Interviewer: The target is a profilin-3-like protein from sharks (Selachii).

Target sequence: MLDWKEYIASVLQDSAIADIAIVGCTPKNKKIWACRSDGVLGQITSQEVEVIIDKDRKSILQNGITIGGKKYSIIRDNMLLEKNPSMDIRTLGDEGKSICIGRLPKALMFLMGQKGVHGGVVNKKLHDLVDSLNRNDNI

Starting binder: QEIREKMNELLTKLYQEYDIDVYDLGYAFVIGDFEEFKKYLEEIAEEHPEAKEVVEEFKKLIQ

Structure prediction before any mutation:
Amino acid sequence: MLDWKEYIASVLQDSAIADIAIVGCTPKNKKIWACRSDGVLGQITSQEVEVIIDKDRKSILQNGITIGGKKYSIIRDNMLLEKNPSMDIRTLGDEGKSICIGRLPKALMFLMGQKGVHGGVVNKKLHDLVDSLNRNDNI
Amino acid sequence: QEIREKMNELLTKLYQEYDIDVYDLGYAFVIGDFEEFKKYLEEIAEEHPEAKEVVEEFKKLIQ
Repeated sequence: MLDWKEYIASVLQDSAIADIAIVGCTPKNKKIWACRSDGVLGQITSQEVEVIIDKDRKSILQNGITIGGKKYSIIRDNMLLEKNPSMDIRTLGDEGKSICIGRLPKALMFLMGQKGVHGGVVNKKLHDLVDSLNRNDNI
Repeated sequence: QEIREKMNELLTKLYQEYDIDVYDLGYAFVIGDFEEFKKYLEEIAEEHPEAKEVVEEFKKLIQ
């Protein structure tokens, strides 16, 4: 049985990563499974998850989304793909941070890079983590 | 509206079909730095001639 609190603690040992959360994405469970107690991703809402997994992508590509009430622009949206679904978002400007959102069978993984970390680095890290979890399949 | 969806479709195509890292291209588009966007497109066309048709579709989108 995977302990999600231990899992995110191990991921946070990577100095490039500012935050991580695992959040349910099924109709019955859109609650946070694990997050940092002092992190920004701990404020993700079920409504925000619903927006992220919605089949209608037009509005979010134009207008962005919110995570914990903060607005993010969509850089790349691959969330509806069958193979390797993910979405890259960030706050804009030099002080912005990148988030990559990936899909697990019943949850989303939100991975936030530290200030100054390229969003492509965060994306690659996200996909490596998801691939590793899928191979070990205890989720 | 339609432009944003087409842009995302082309980014996805480069990433999935050609294994090209297109984060900087997407970022340049979102912030409206179209000179940087064109620079990245030309770099992709030079480094990945197999993706030339997709690059030409991008160029038409930003005219």

Designer: All structures and outcomes here are computed predictions, plausible but untested by experiment.

Interviewer: The first step is N8K with Y27D. Binder Asn8 touches target Leu61 and Asp77, hydrogen-bonding to the Asp77 backbone, while binder Tyr27 lies against target Ile75 and Arg90. Is affinity likely to rise or fall?

Designer: Likely neither, so the start remains the current lead. Lys8 keeps only Leu61, while Asp27 keeps Ile75 and forms a salt bridge with Arg90. The binder shifts, and contacts gained and lost elsewhere may cancel out.

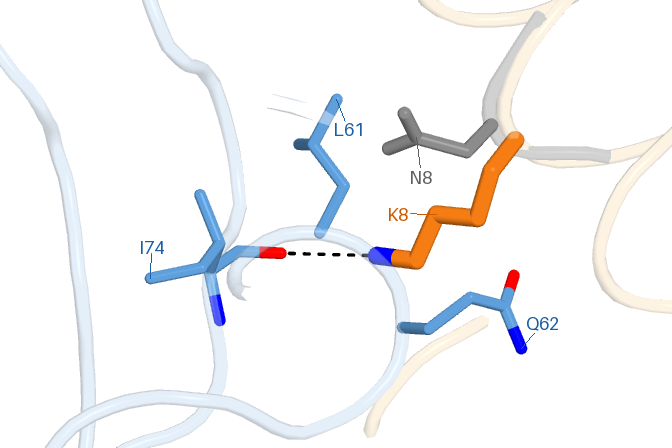
N8K near target Leu61, Gln62 and Ile74, with the old binder overlaid on the new pose (old side chain gray, new orange, target blue). Dashes in these pictures mark polar contacts in a single prediction; a bond that most other predictions lack is treated as absent in the text.

Interviewer: Next come E5V and L11M in the binder's first helix. Glu5 rests against target Lys58, and Leu11 grazes target Ile75 and Arg76. Do they undermine the current lead?

Designer: No, they are predicted to build on it, and both carry forward. Val5 keeps Lys58, Met11 settles against Arg76, and binder Glu2 gains contact with Lys58. Both new side chains may suit the hydrocarbon stems of these basic residues, though neither edit is isolated.

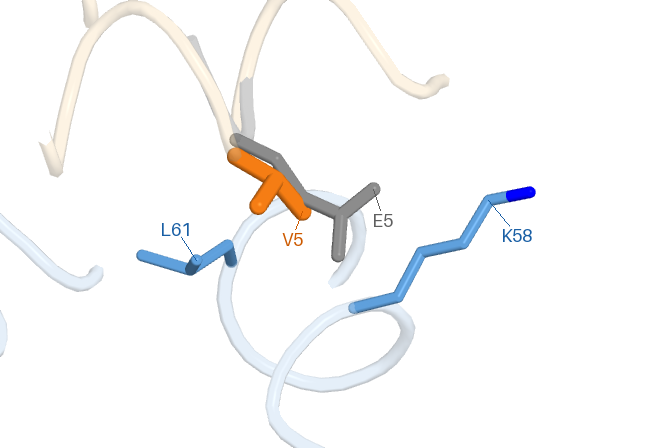
E5V beside target Lys58 and Leu61.

Interviewer: Binder Glu2 forms a salt bridge with target Lys58. Tyr23, in the binder's second helix, touches target Ile75, Arg76, Asp88, His118, Gly119 and Gly120, and hydrogen-bonds to Ser98. Would E2L with Y23L be worth keeping?

Designer: No, predicted binding declines. Leu2 only brushes Lys58 and Gln62, and Leu23 retains just Ile75, Arg76 and Asp88. Leucine lacks tyrosine's reach and hydroxyl, though the lost salt bridge could also contribute.

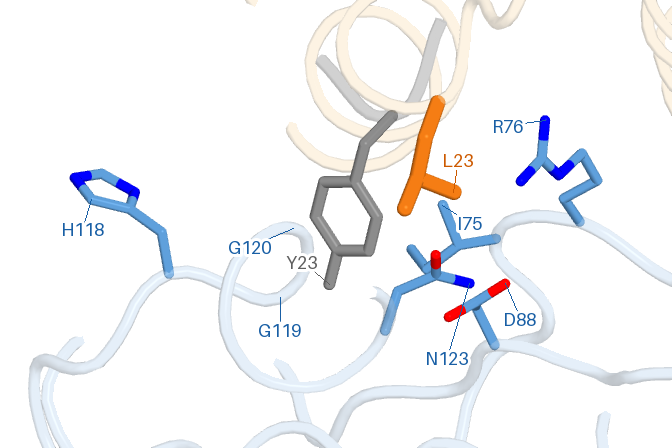
Y23L among target Ile75, Arg76, Asp88 and His118 to Gly120.

Interviewer: Binder Thr12 hydrogen-bonds to target Asn78 and touches Leu81, both in a loop. Does T12Y disrupt association?

Designer: Yes, modelled association weakens. Tyr12 keeps Leu81 but loses the hydrogen bond, probably because its hydroxyl sits too far out. Binder Ile31 also leaves target Leu92.

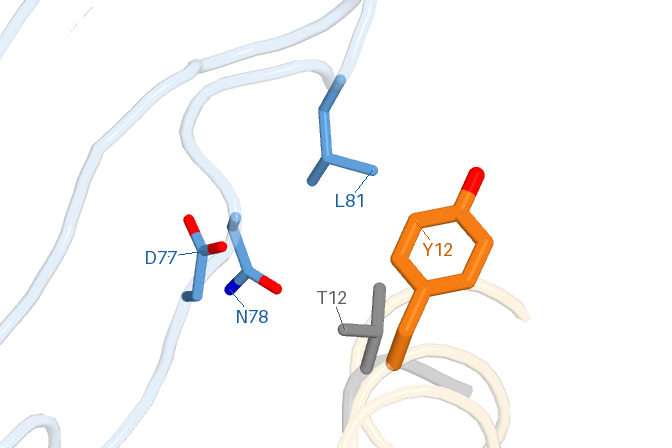
T12Y near target Asp77, Asn78 and Leu81.

Interviewer: Now E2K with T12S, changing the binder residues that meet target Lys58 and the Asn78 loop. Is affinity likely to be gained or lost?

Designer: It probably holds, and the current lead stays. Lys2 has no stable partner, while Ser12 gives up Leu81 but still bonds to Asn78. That suggests the Lys58 salt bridge is dispensable and a short hydroxyl side chain suffices at position 12.

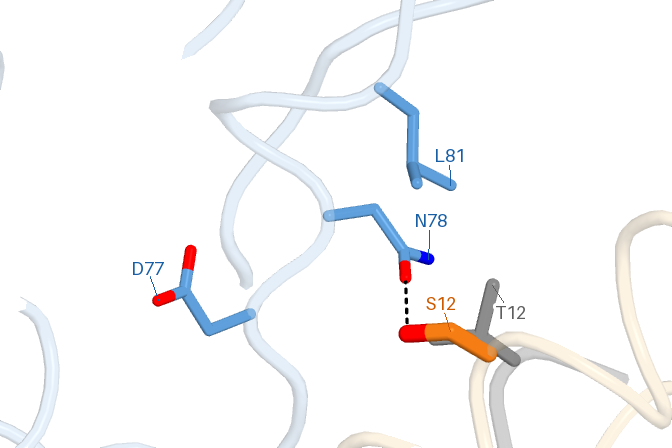
T12S near target Asp77, Asn78 and Leu81.

Interviewer: N8L replaces the binder asparagine that touches target Leu61 and bonds to the Asp77 backbone. Does it undermine the current lead?

Designer: Yes, severely, in the prediction. Leu8 keeps only Leu61, and binder Arg4 loses its Leu61 packing and its bond to the target's Ile74 backbone. Lysine also gave up Asp77, without an overall penalty in its pair, so that loss may not explain everything. The site perhaps prefers a polar side chain.

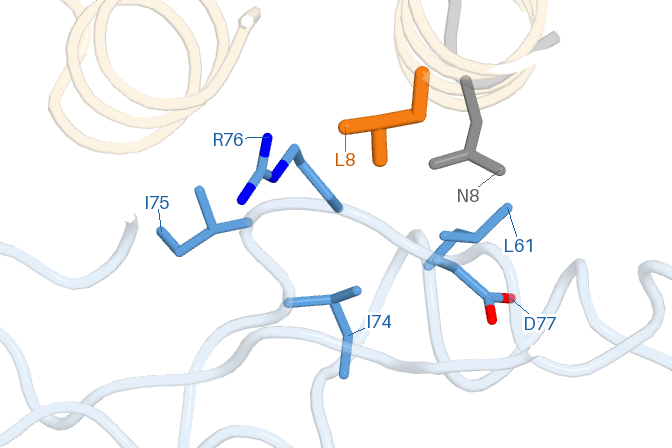
N8L near target Leu61 and Ile74 to Asp77.

Interviewer: This step combines Q1N, R4L, M11V and D24S. Binder Gln1 has no stable contact, Arg4 bonds to the backbones of target Leu61 and Ile74, Met11 meets target Arg76, and Asp24 bonds to target His118. Worth adopting?

Designer: No, predicted binding falls sharply. Asn1 bonds to target Gln62, Val11 and Ser24 keep their partners, and Leu4 touches Leu61 and Gln62 but cannot make arginine's hydrogen bonds. Binder Asp21 also loses its salt bridge with Arg76. These losses may matter, but no single edit can be blamed.

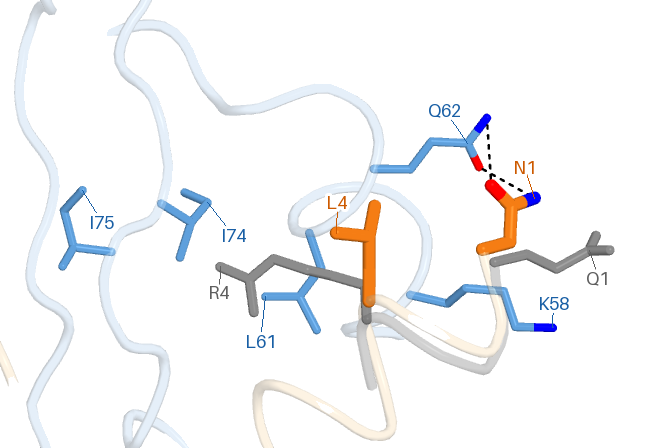
R4L and Q1N near target Lys58, Leu61, Gln62 and Ile74.

Interviewer: Do M11P and Y23V disrupt association? Binder Met11 lies against target Arg76, and Tyr23 spans from the target's Ile75 strand to Gly120.

Designer: Yes, predicted association suffers badly, and no reliable bound arrangement emerges. Proline may distort the first helix, and valine is probably too short to replace the ring.

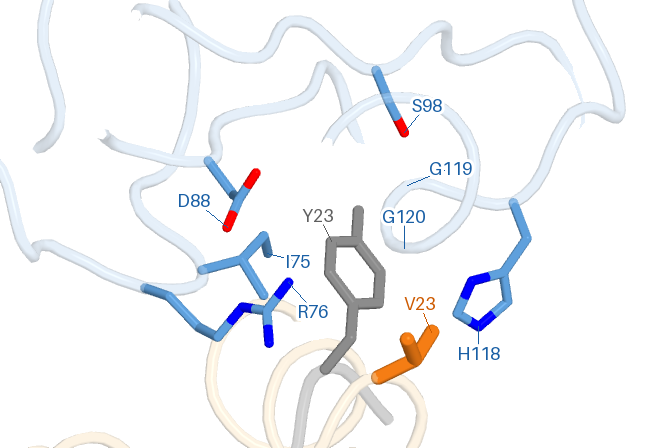
Y23V overlaid on the earlier design's pose, near target Ile75, Arg76, Ser98 and His118.

Interviewer: Take Q1F, Y15A, Q16M and Y27F. Binder Gln1 is free, Tyr15 skims target Arg76, Asn78 and Asn123, Gln16 meets target Leu81, and Tyr27 covers target Ile75 and Arg90. Which way is affinity likely to go?

Designer: Likely down. Phe27 keeps both partners, but Phe1 and Ala15 hold none, Met16 hardly reaches Leu81, and binder Asp21 again parts from Arg76. Thinner coverage around the target's Arg76 and Leu81 may be responsible.

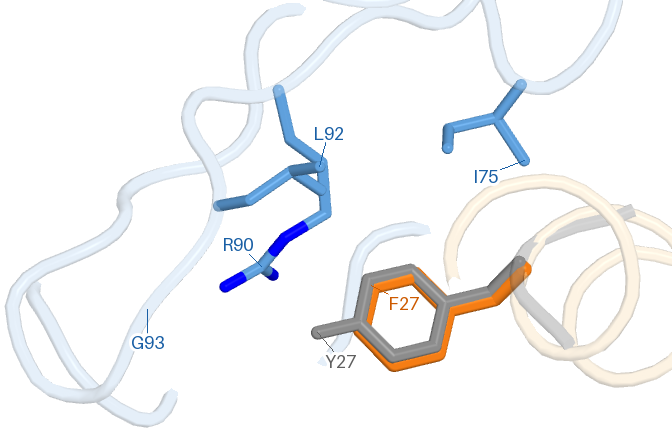
Y27F near target Ile75, Arg90 and Leu92.

Interviewer: Does T12S alone undermine the current lead, given that binder Thr12 engages target Asn78 and Leu81?

Designer: No, it is predicted to keep pace, and threonine stays. Ser12 preserves only the Asn78 bond. Set beside the tyrosine result, this suggests that bond matters more than touching Leu81.

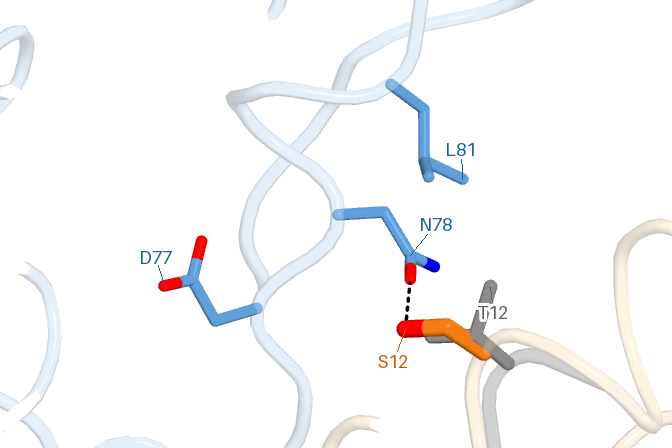
T12S beside target Asp77, Asn78 and Leu81.

Interviewer: At the binder's tip, Gln1 is unengaged and Glu2 pairs with target Lys58. Would Q1S with E2N be worth keeping?

Designer: Yes, predicted binding improves, and both join the current lead. Ser1 stays free, and Asn2 touches Lys58 without a salt bridge. The contacts don't explain the gain.

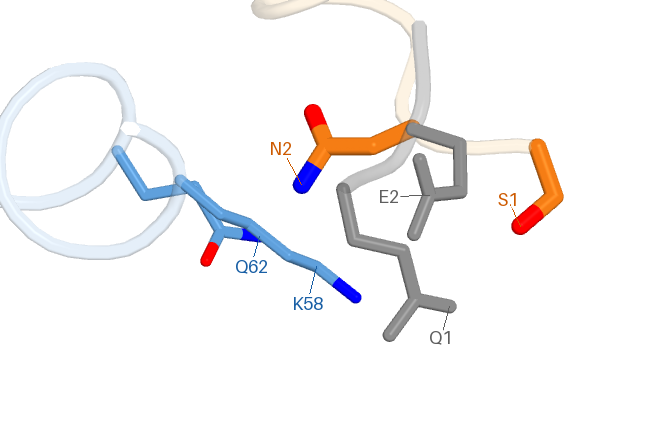
E2N and Q1S near target Lys58 and Gln62.

Interviewer: Val22, in the loop before the binder's second helix, just grazes target Arg76. Does V22T disrupt association?

Designer: No, it promotes association in the model and is kept. Thr22 hydrogen-bonds to Arg76. Threonine has nearly valine's shape, so the gain probably comes from offering the arginine an oxygen without added bulk.

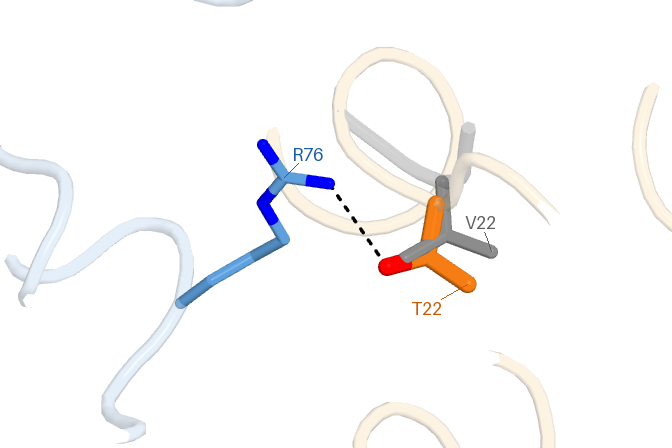
V22T beside target Arg76.

Interviewer: Next are T22I, Y23N, D24M and Y27F. The old binder residues bond to target Arg76, Ser98 and His118 and cover Ile75 and Arg90. Is a gain or a loss likely?

Designer: A large loss is likely, and the model cannot place the binder reliably. Removing the Tyr23 ring and neighboring hydrogen-bonding groups together probably strips away too much.

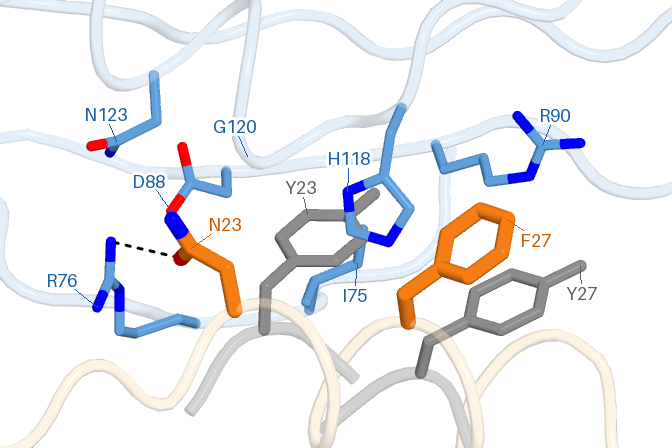
Y23N and Y27F near target Ile75, Arg76, Arg90 and His118.

Interviewer: Binder Asp21 forms a salt bridge with target Arg76, and Thr22 hydrogen-bonds to it. Do D21P and T22S undermine the current lead?

Designer: No, predicted binding keeps level, and the lead is unchanged. Pro21 makes no lasting contact, while Ser22 maintains the hydrogen bond. With a hydroxyl there, the salt bridge appears optional.

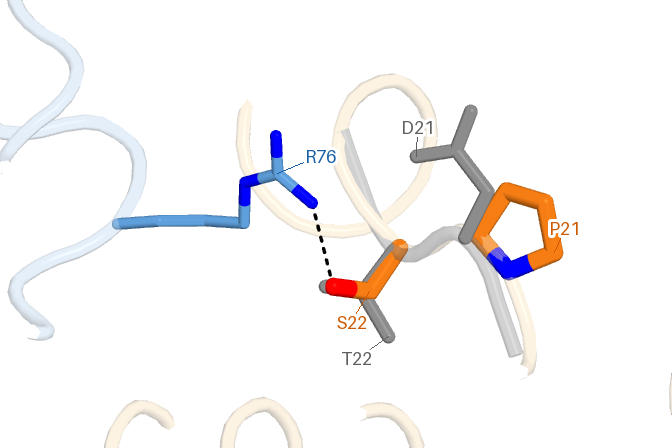
T22S and D21P beside target Arg76.

Interviewer: Would Y23K be worth adopting? It replaces the binder ring that lies across target Ile75, Arg76 and Asp88 and bonds to Ser98.

Designer: No, predicted binding drops steeply. Lys23 reaches target Arg76, Gly119, Gly120 and Asn123 but loses Ile75, Asp88, His118 and Ser98. It also brings positive charge close to Arg76, so repulsion probably compounds the loss of the ring.

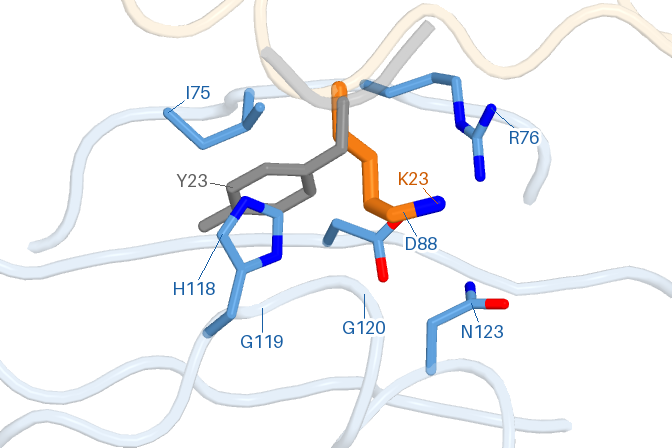
Y23K among target Ile75, Arg76, Asp88, Gly120 and Asn123.

Interviewer: Now Y27L, L41G, H48N and F58I. Binder Tyr27 touches target Ile75 and Arg90, while the other three sit off the interface. Is association disrupted?

Designer: No, it is predicted to strengthen, and all four carry forward. Leu27 touches only Ile75, the others still make no contact, and binder Arg4 loses its bond to target Ile74. These contacts leave the gain unexplained, and no edit can take sole credit.

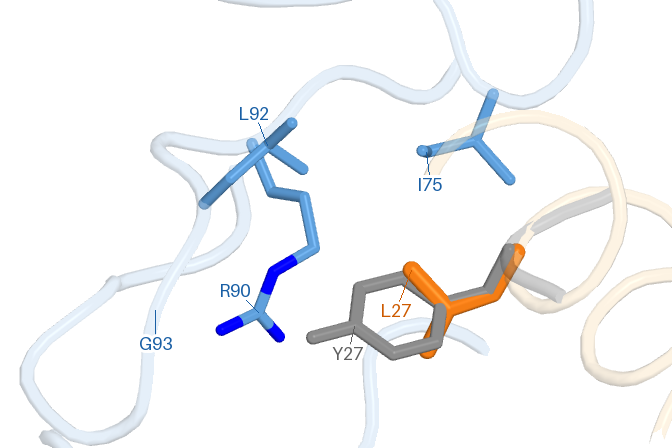
Y27L near target Ile75, Arg90 and Leu92.

Interviewer: Binder Gln16 rests against target Leu81. Is Q16K likely to gain or lose affinity?

Designer: Likely neither, so glutamine stays. Lys16 also meets Leu81, presumably because its long stem offers a similar surface.

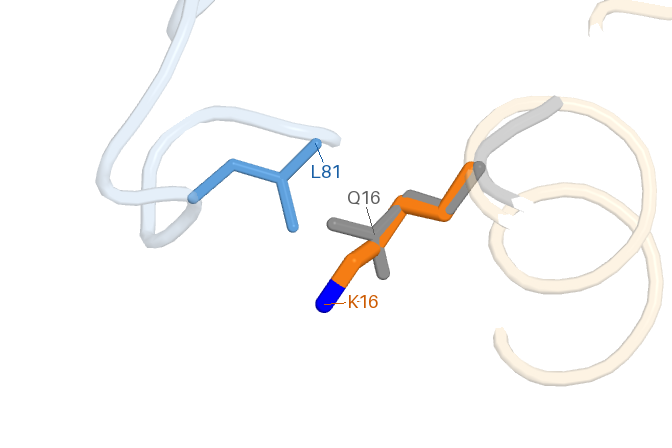
Q16K beside target Leu81.

Interviewer: Binder Asn8 bonds to the target's Asp77 backbone, and Thr22 to target Arg76. Do N8Q and T22Y undermine the current lead?

Designer: Yes, predicted binding weakens. Gln8 keeps the backbone bond, while Tyr22 leans on Arg76 and bonds to target Asn78 instead. Binder Met11 loses Arg76, and Tyr23 loses target Ser98 and Gly120. The bulky newcomer may displace its neighbors, though the edits aren't separated.

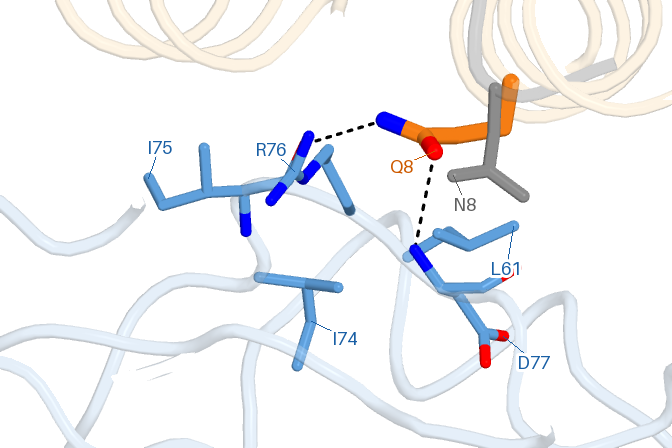
N8Q near target Leu61 and Ile74 to Asp77.

Interviewer: Which design comes out best, and what does this target want?

Designer: The best carries Q1S, E2N, E5V, L11M, V22T, Y27L, L41G, H48N and F58I, and is predicted to bind far better than the start.

Final binder: SNIRVKMNELMTKLYQEYDIDTYDLGLAFVIGDFEEFKKYGEEIAEENPEAKEVVEEIKKLIQ

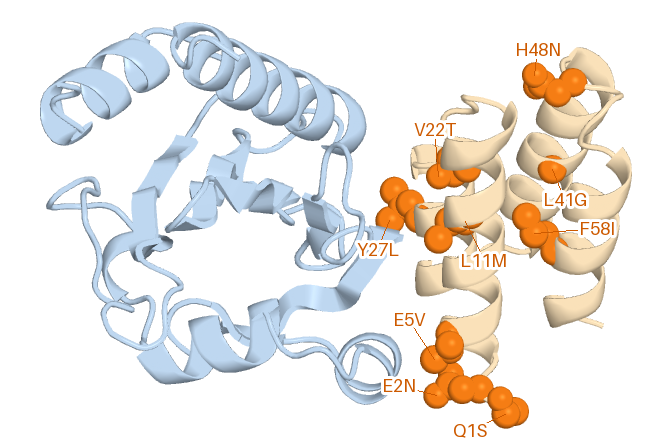
The final complex, target pale blue and binder pale orange, with side chains that differ from the start as orange spheres.

Designer: The predictions favor tyrosine at binder position 23, spanning target Ile75, Arg76, Asp88 and His118 to Gly120 and bonding to Ser98. Every variant lacking it fares worse. They also favor asparagine at 8 for the target's Asp77 backbone, and small hydroxyl side chains at 12 and 22 for target Asn78 and Arg76.

Around these, the favored design sets binder Arg4 against target Leu61, Val5 against Lys58, Met11 against Arg76 and Asp24 by His118. Binder Leu27, Val30 and Ile31 give hydrophobic cover to target Ile75 and Leu92. Salt bridges to target Lys58 and Arg76 appear optional.

The predictions discourage lysine at binder position 23, leucine at 8 and tyrosine at 12. Less certainly, since they come with other edits, they also discourage leucine at 4, proline at 11 and a bulky ring at 22.